The surface this nanobody covers on arsenate reductase is a mostly polar patch of loops and helices, where a proline-containing loop is flanked by both basic and acidic side chains.

Target sequence: MTDNIRIFHNPRCSKSRQTLALIEESGVEPTVIKYLETPPTPEELRDLLTKLDMPARDLLRKGEDAYKENNLSDPQLSDDALIEAMVKFPKLIERPIVAKGDKAIIGRPPERVNTLL

Starting nanobody: EVQLVESGGGLVQPGGSLRLSCAASGYTFSRLYFGWYRQAPGKGREFVAAIYTTGSTDYADSVKGRFTISRDNSKNTVYLQMNSLRAEDTAVYYCAARDAYSNSKGYWGQGTQVTVSS

The two are predicted to dock like this:
Amino acid sequence: MTDNIRIFHNPRCSKSRQTLALIEESGVEPTVIKYLETPPTPEELRDLLTKLDMPARDLLRKGEDAYKENNLSDPQLSDDALIEAMVKFPKLIERPIVAKGDKAIIGRPPERVNTLL
Amino acid sequence: EVQLVESGGGLVQPGGSLRLSCAASGYTFSRLYFGWYRQAPGKGREFVAAIYTTGSTDYADSVKGRFTISRDNSKNTVYLQMNSLRAEDTAVYYCAARDAYSNSKGYWGQGTQVTVSS
Repeated sequence: MTDNIRIFHNPRCSKSRQTLALIEESGVEPTVIKYLETPPTPEELRDLLTKLDMPARDLLRKGEDAYKENNLSDPQLSDDALIEAMVKFPKLIERPIVAKGDKAIIGRPPERVNTLL
Repeated sequence: EVQLVESGGGLVQPGGSLRLSCAASGYTFSRLYFGWYRQAPGKGREFVAAIYTTGSTDYADSVKGRFTISRDNSKNTVYLQMNSLRAEDTAVYYCAARDAYSNSKGYWGQGTQVTVSS
């Protein structure tokens, strides 16, 4: 099990910046992944969802244009369909995601990251 | 296997209200997403409203502000409150469900007719 902390980071997001700051203030140097530039693969998203203990729908940002444009409100869409949408349109992914070992959290509020530190 | 039974459809005048019910059985109700869909004669089936396991909801633009989806976990029932009904709301209304955590197929009820006519 690795002690490496990864943060799926959006520098334009205040919660993402606040979460990163908390990690750095604790003395940990995380791996920073700018997921909007380097989107996760479908397999990576499935792994993150397992660590987060949540279904794909709970990771979606409903306020994004891609959500409406791709009819993602349809509850008959499969988990795989939602994962593929997040890979194609990474702005859909709720952020920040922080992963350590077999656990992950969403830094909302940012202080939730303290459970991994 | 999920079984879904719709009720509450009928004939109503424009401006009136109806409340549809969808009783669900055969599954853990709290794991299910639910939706209401409708199909008017000669048209495809269209999304109306959804309610997720968190209680979060989505609505089609055509029904926002007039329709409210809700769920009662103690009664294993989903509701669609339809207010300010219009002739264009006339359709067969279907309840649908899907497991939030799997890629299994979705489940559908038989439908209940709503007719808005003077």

Numbering runs sequentially along each chain and follows no antibody scheme. All structures and outcomes here are computed predictions, with no experiment behind them.

In the starting model, target Pro75 is surrounded by binder Tyr37, Phe47, Ala50 and Tyr52, while target Gln76 meets binder Tyr37, Ala96, Ala97, Arg98 and Trp108. Binder Tyr33 and Tyr52 lie against target Arg57, and binder Asp58 and Asp61 form salt bridges with target Lys62 and Lys68, respectively. Each candidate changes the best design so far, which is initially the starting nanobody.

## Candidate 1: Gly35Ser

If Gly35Ser goes ahead, the starting design is predicted to remain the better binder. This CDR1 glycine only grazes target Pro75, and the serine version has no reliable bound pose. Even a small side chain may crowd the target loop here.

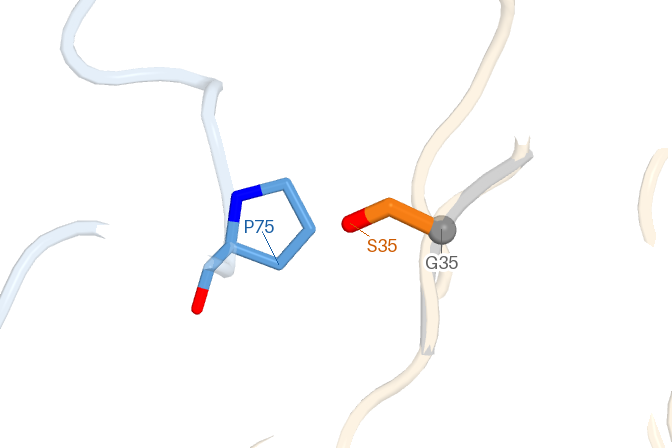
Gly35Ser overlaid on the earlier pose near target Pro75, with the old residue gray, the new one orange and the target blue. The close-ups each come from a single predicted structure, whose polar contacts are dashed; only those that persist from model to model count as bonds in the text.

## Candidate 2: Gly35Leu

The computed binding call for Gly35Leu is a loss. Leucine could in principle offer target Pro75 more hydrophobic contact than glycine does, but no convincing complex emerges. With polar and nonpolar replacements both faring worse, lack of room is the likelier explanation.

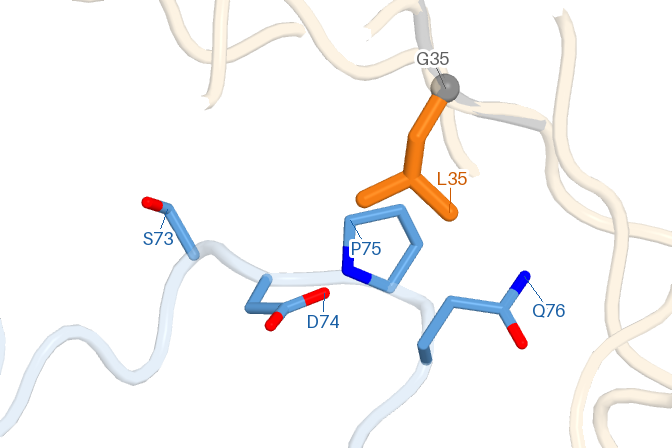
Gly35Leu on the earlier pose, with target Ser73, Asp74, Pro75 and Gln76.

## Candidate 3: Arg98Trp

Within CDR3, Arg98Trp decreases predicted affinity. The arginine lies along target Gln76, Leu77 and Ser78 and hydrogen-bonds to the Gln76 backbone. Tryptophan leaves the binding mode uncertain, perhaps because a rigid ring cannot follow the loop as a long, flexible side chain can.

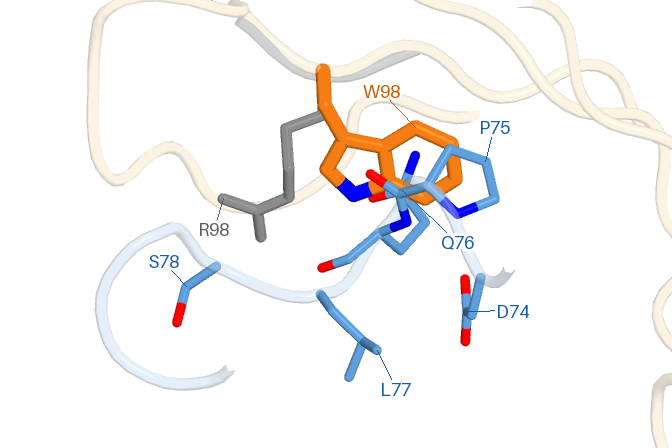
Arg98Trp on the earlier pose, beside target Gln76, Leu77 and Ser78.

## Candidate 4: Asn103His

Following Asn103His, modelled binding is reduced. This CDR3 asparagine hydrogen-bonds to the backbone of target Asp79 and Asp80 and to the Asp80 side chain. The histidine variant cannot be placed reliably, so it is unclear whether lost bonds or the added ring are responsible.

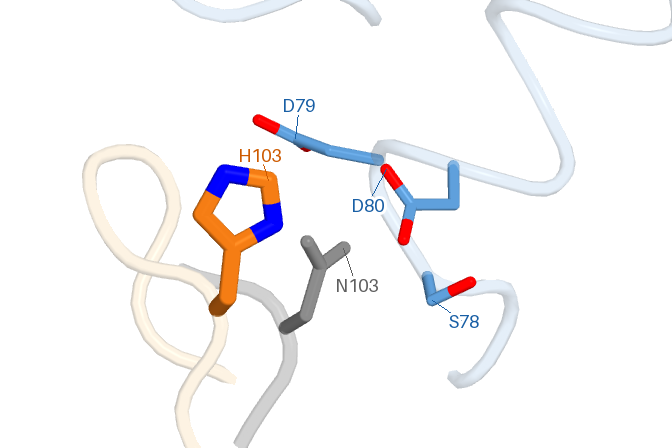
Asn103His with target Ser78, Asp79 and Asp80.

## Candidate 5: Ala50Gln

If Ala50Gln is applied, binding is expected to go down. The methyl group of this CDR2 alanine rests against target Pro75, a natural nonpolar pairing. Glutamine gives no dependable pose and is probably too large for the space.

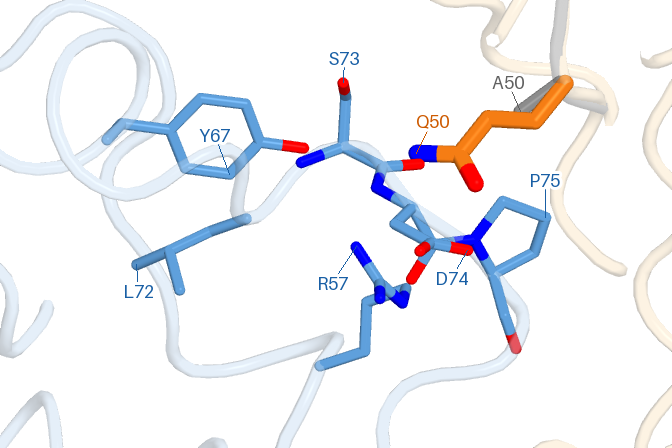
Ala50Gln on the earlier pose, among target Arg57, Tyr67, Ser73 and Pro75.

## Candidate 6: Thr57Trp

With Thr57Trp, the candidate is predicted to roughly match the best design so far. This CDR2 position hydrogen-bonds to target Lys62 through its own backbone, which may be why such a different side chain is tolerated. That bond survives, although neighbouring binder Ser56 loses its bond to the same lysine. The change is not kept.

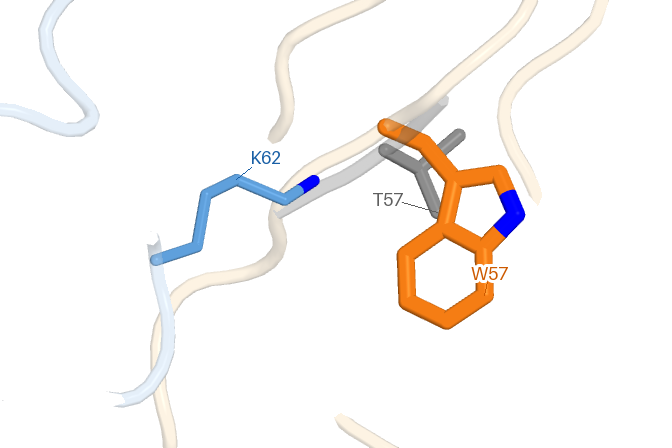
Thr57Trp beside target Lys62.

## Candidate 7: Asn103Trp

For Asn103Trp, the prediction is a loss of binding. The asparagine's bonds to target Asp79 and Asp80 again give way to an uncertain pose. Taken with histidine, this suggests that aromatic rings fit poorly at this point in CDR3.

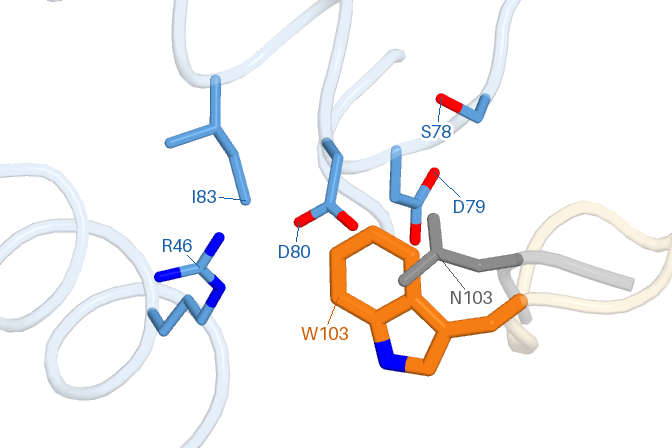
Asn103Trp with target Arg46, Asp79, Asp80 and Ile83.

## Candidate 8: Lys105Glu

Within CDR3, Lys105Glu greatly increases predicted affinity. Neither lysine nor glutamate touches the target consistently, and the one new contact, binder Tyr101 against target Met54, hardly explains so large a gain. Reversing the charge might shift the loop's conformation or improve longer-range electrostatics. Glu105 is carried forward.

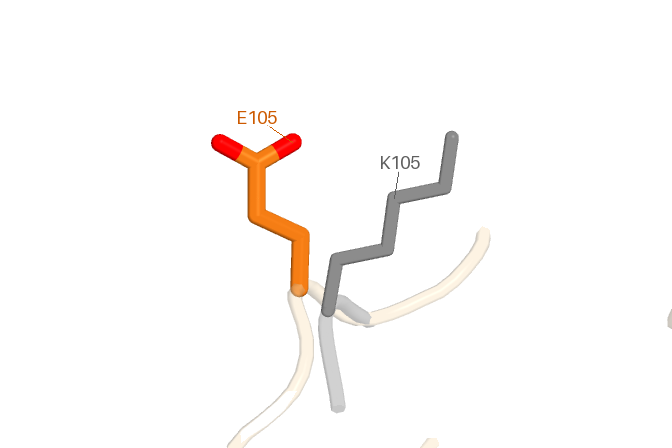
Lys105Glu, with no target residue near enough to draw.

## Candidate 9: Tyr33Ser, Gly35Asp, Ala96Ser, Tyr107His

Following Tyr33Ser, Gly35Asp, Ala96Ser and Tyr107His, predicted binding is sharply reduced. Beforehand, binder Tyr33 lies against target Arg57 and binder Ala96 against target Gln76, while the other two positions brush target Pro75 and Gln76. Afterwards, no credible pose remains. Replacing the glycine is a suspect given the earlier candidates, but the four effects cannot be separated.

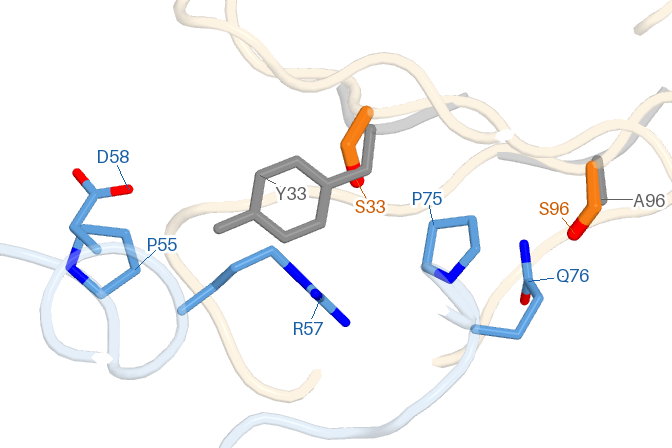
Tyr33Ser and Ala96Ser on the earlier pose, with target Arg57, Pro75 and Gln76.

## Candidate 10: Thr54Gly, Ser56Asp, Ser102Asp, Tyr107Arg

If Thr54Gly, Ser56Asp, Ser102Asp and Tyr107Arg are applied together, binding is expected to go up. In CDR2, Asp56 replaces a hydrogen bond to target Lys62 with a salt bridge and close packing, giving that lysine a second acidic partner.

Binder position 54 gives up a faint contact with target Asp58, as does position 102 with target Ser78 and Asp79. Binder Arg107 skims target Gln76 much as the tyrosine does, and binder Ala97 loses its backbone bond to that glutamine. The salt bridge is a plausible contributor, though no candidate isolates it. All four changes are kept.

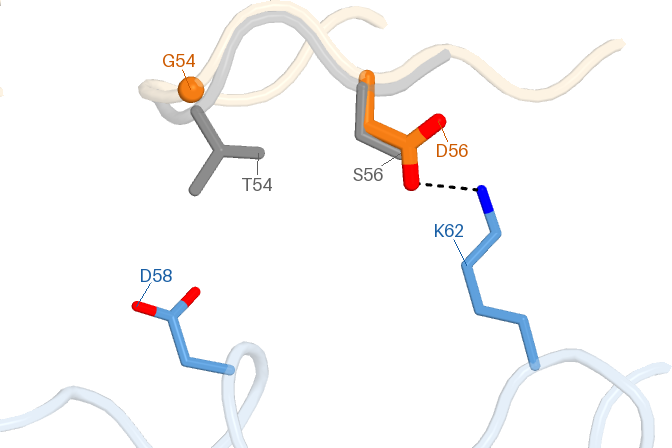
Ser56Asp and Thr54Gly with target Asp58 and Lys62.

## Candidate 11: Ala50Val

If Ala50Val goes ahead, the best design so far remains much the better binder in the prediction. Valine is nonpolar like the alanine that touches target Pro75, yet yields no trustworthy complex. Alongside the glutamine result, this points to a tight size limit.

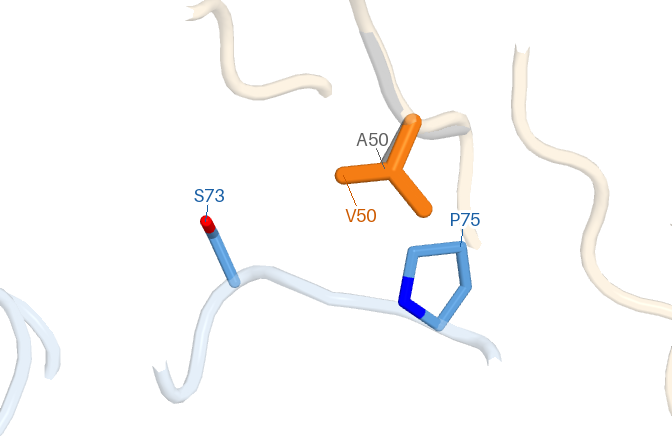
Ala50Val on the earlier pose, beside target Ser73 and Pro75.

## Candidate 12: Asn103Leu

The computed binding call for Asn103Leu is a gain. Leucine gives up the asparagine's bonds to the backbone of target Asp79 and Asp80 and makes no lasting contact itself. Elsewhere, binder Tyr33 reaches target Pro75, while binder Tyr37 and Asp102 gain hydrogen bonds to the backbone of target Gln76 and Asp79, respectively.

In exchange, binder Tyr37 loses contact with target Pro75, binder Tyr52 loses its bond to target Arg57, and binder Asp56 keeps only its salt bridge to target Lys62. Leucine may let CDR3 settle in a way that histidine and tryptophan do not, and the asparagine's bonds appear dispensable. Leu103 is carried forward.

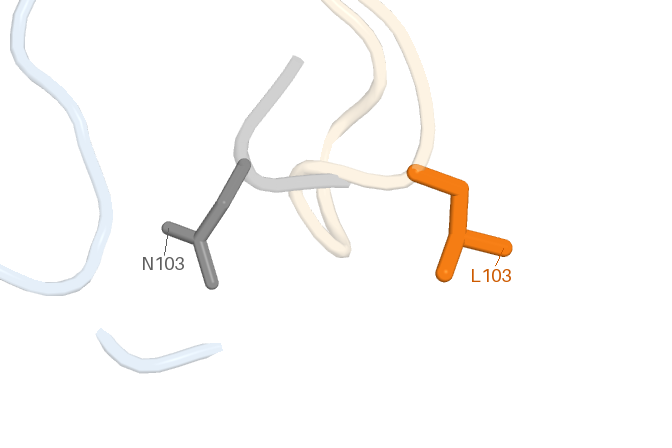
Asn103Leu with the old binder overlaid on the new pose and no target residue near enough to draw.

## Candidate 13: Asp102Leu

Within CDR3, Asp102Leu strongly decreases predicted affinity. The aspartate sits against target Ser78 and Asp79 and bonds to the latter's backbone, despite their like charges. Leucine removes that repulsion but has no well-defined pose, suggesting that a compact polar fit matters more.

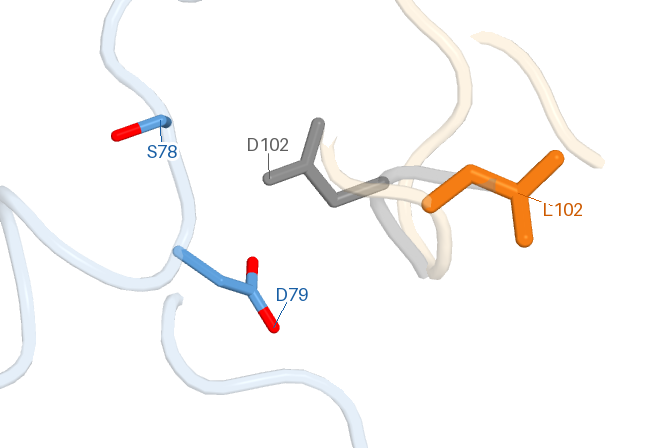
Asp102Leu beside target Ser78 and Asp79.

## Candidate 14: Gly35Ser

Following Gly35Ser, this time in the updated design, modelled binding is greatly reduced. The glycine still makes only glancing contact with target Pro75, and serine again leaves the placement unresolved. The accumulated changes seem to have opened no room here.

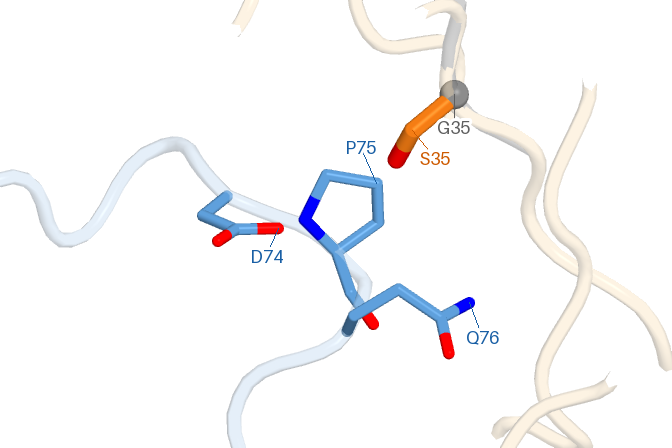
Gly35Ser on the earlier pose, with target Asp74, Pro75 and Gln76.

## Candidate 15: Tyr52Thr, Asp56Trp, Asp58Lys, Arg98Val

If Tyr52Thr, Asp56Trp, Asp58Lys and Arg98Val are applied to the binder, binding is expected to fall steeply. Both aspartates that pair with target Lys62 disappear, one becoming a potentially repulsive lysine. The tyrosine against target Arg57 and the arginine along target Gln76 to Ser78 go too. No reliable complex results, and no single change can take the blame.

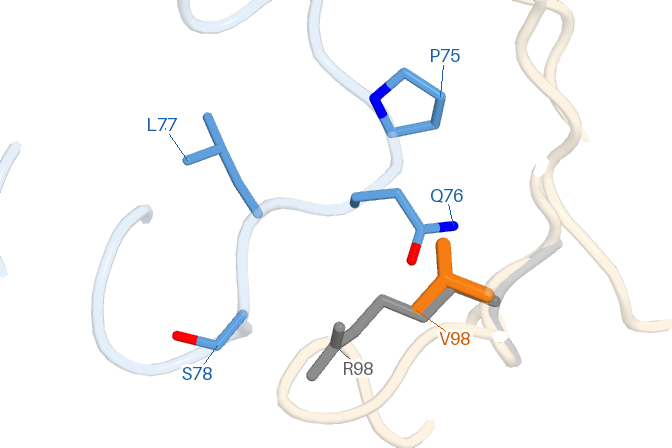
Arg98Val on the earlier pose, with target Pro75, Gln76, Leu77 and Ser78.

## Candidate 16: Tyr52Glu, Arg98Asn, Tyr101Lys, Asp102His

With Tyr52Glu, Arg98Asn, Tyr101Lys and Asp102His, the candidate is predicted to fall far behind the best design so far. Before the changes, binder Tyr101 covers target Met54 and Pro55 and bonds to the backbone of target Asp53. The other three residues hold target Arg57 and parts of the stretch from Ser73 to Asp79. The new pose is uncertain, possibly because so many supports change at once.

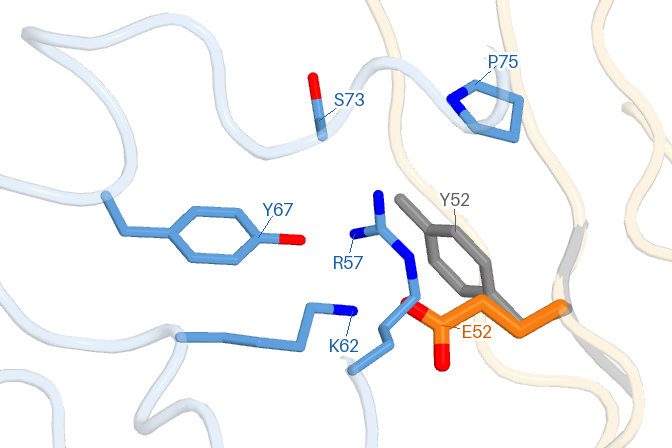
Tyr52Glu on the earlier pose, among target Arg57, Lys62, Ser73 and Pro75.

## Candidate 17: Tyr33Asp

For Tyr33Asp, the prediction is a large loss of binding. This CDR1 position gains a salt bridge to target Arg57 but loses the ring that lies against both that arginine and target Pro75. Binder Arg98 and Asp102 also lose their bonds to the target backbone. The new charge pair apparently cannot replace the aromatic packing.

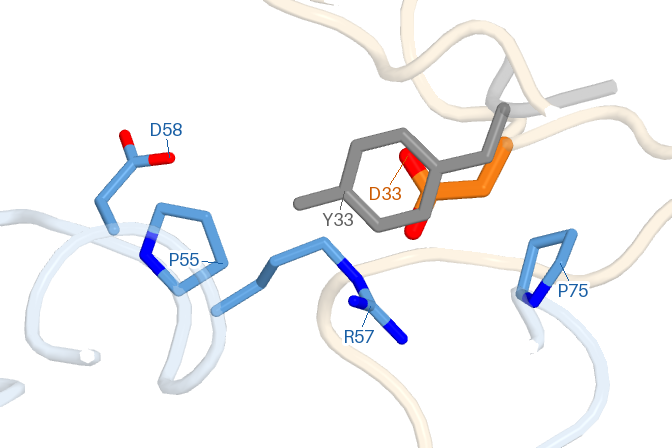
Tyr33Asp with target Pro55, Arg57, Asp58 and Pro75.

## Candidate 18: Tyr33Asp, Tyr52Arg, Ala100Thr, Tyr101Ala

Together, Tyr33Asp, Tyr52Arg, Ala100Thr and Tyr101Ala greatly decrease computed affinity. Three rings covering target Met54, Pro55, Arg57 and Pro75 are removed, and a positive charge arrives near target Arg57. Binder Ala100 has only marginal contacts to lose. No dependable pose emerges, and although Tyr33Asp is harmful alone, the others' shares are unknown.

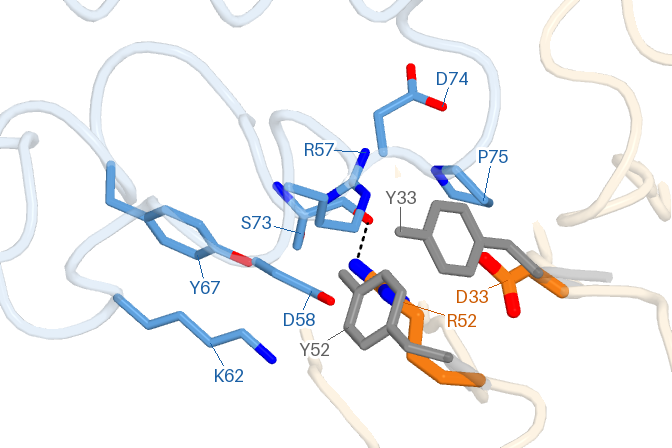
Tyr52Arg and Tyr33Asp with target Arg57, Lys62, Ser73 and Pro75.

## Candidate 19: Asp102Gln

Following Asp102Gln, predicted binding is much reduced. Glutamine still touches target Ser78 and Asp79, but bonds to the Asp79 side chain instead of its backbone. Binder Tyr37 loses its bond to the backbone of target Gln76, and binder Arg98 comes away from target Leu77 and Ser78. The longer side chain may nudge CDR3 out of position.

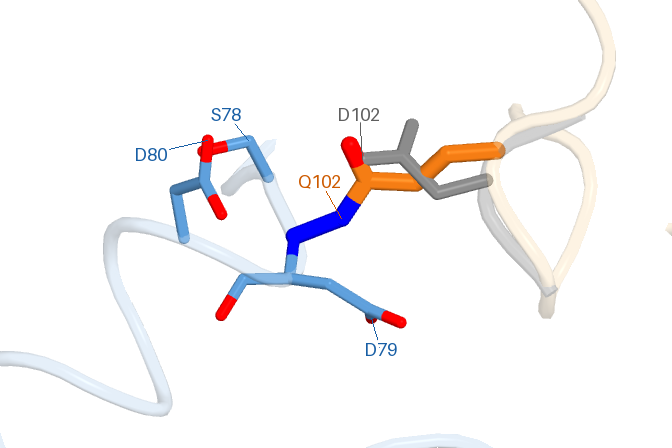
Asp102Gln with target Ser78, Asp79 and Asp80.

## What this target wants

The best design overall is candidate 12, predicted to bind far better than the start and with a confidently modelled interface. It carries Thr54Gly, Ser56Asp, Ser102Asp, Asn103Leu, Lys105Glu and Tyr107Arg.

Final sequence: EVQLVESGGGLVQPGGSLRLSCAASGYTFSRLYFGWYRQAPGKGREFVAAIYTGGDTDYADSVKGRFTISRDNSKNTVYLQMNSLRAEDTAVYYCAARDAYDLSEGRWGQGTQVTVSS

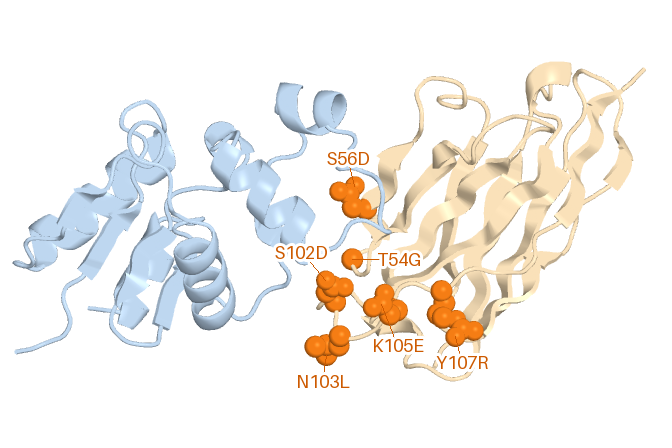
The final complex, with the target pale blue, the binder pale orange and side chains that differ from the start as orange spheres.

The predictions favor a close fit around target Pro75 and Gln76. On the binder, that means small residues at Gly35 and Ala50, an aromatic ring at Tyr33, and Arg98 running along the loop. Binder Tyr37, Phe47, Tyr52 and Trp108 complete the aromatic lining, and Tyr101 covers target Met54 and Pro55, though none of these five is tested alone.

Around that core, the favored design pairs binder Asp56 and Asp58 with target Lys62, and binder Asp61 with target Lys68. In CDR3, the predictions prefer the short, polar Asp102 to leucine or glutamine, even beside target Asp79. They also favor Leu103 and Glu105, which seem to act indirectly.

The changes to avoid on the binder are any added bulk at 35 or 50, aromatic rings at 98 or 103, longer side chains at 102, and trading the Tyr33 ring for a salt bridge.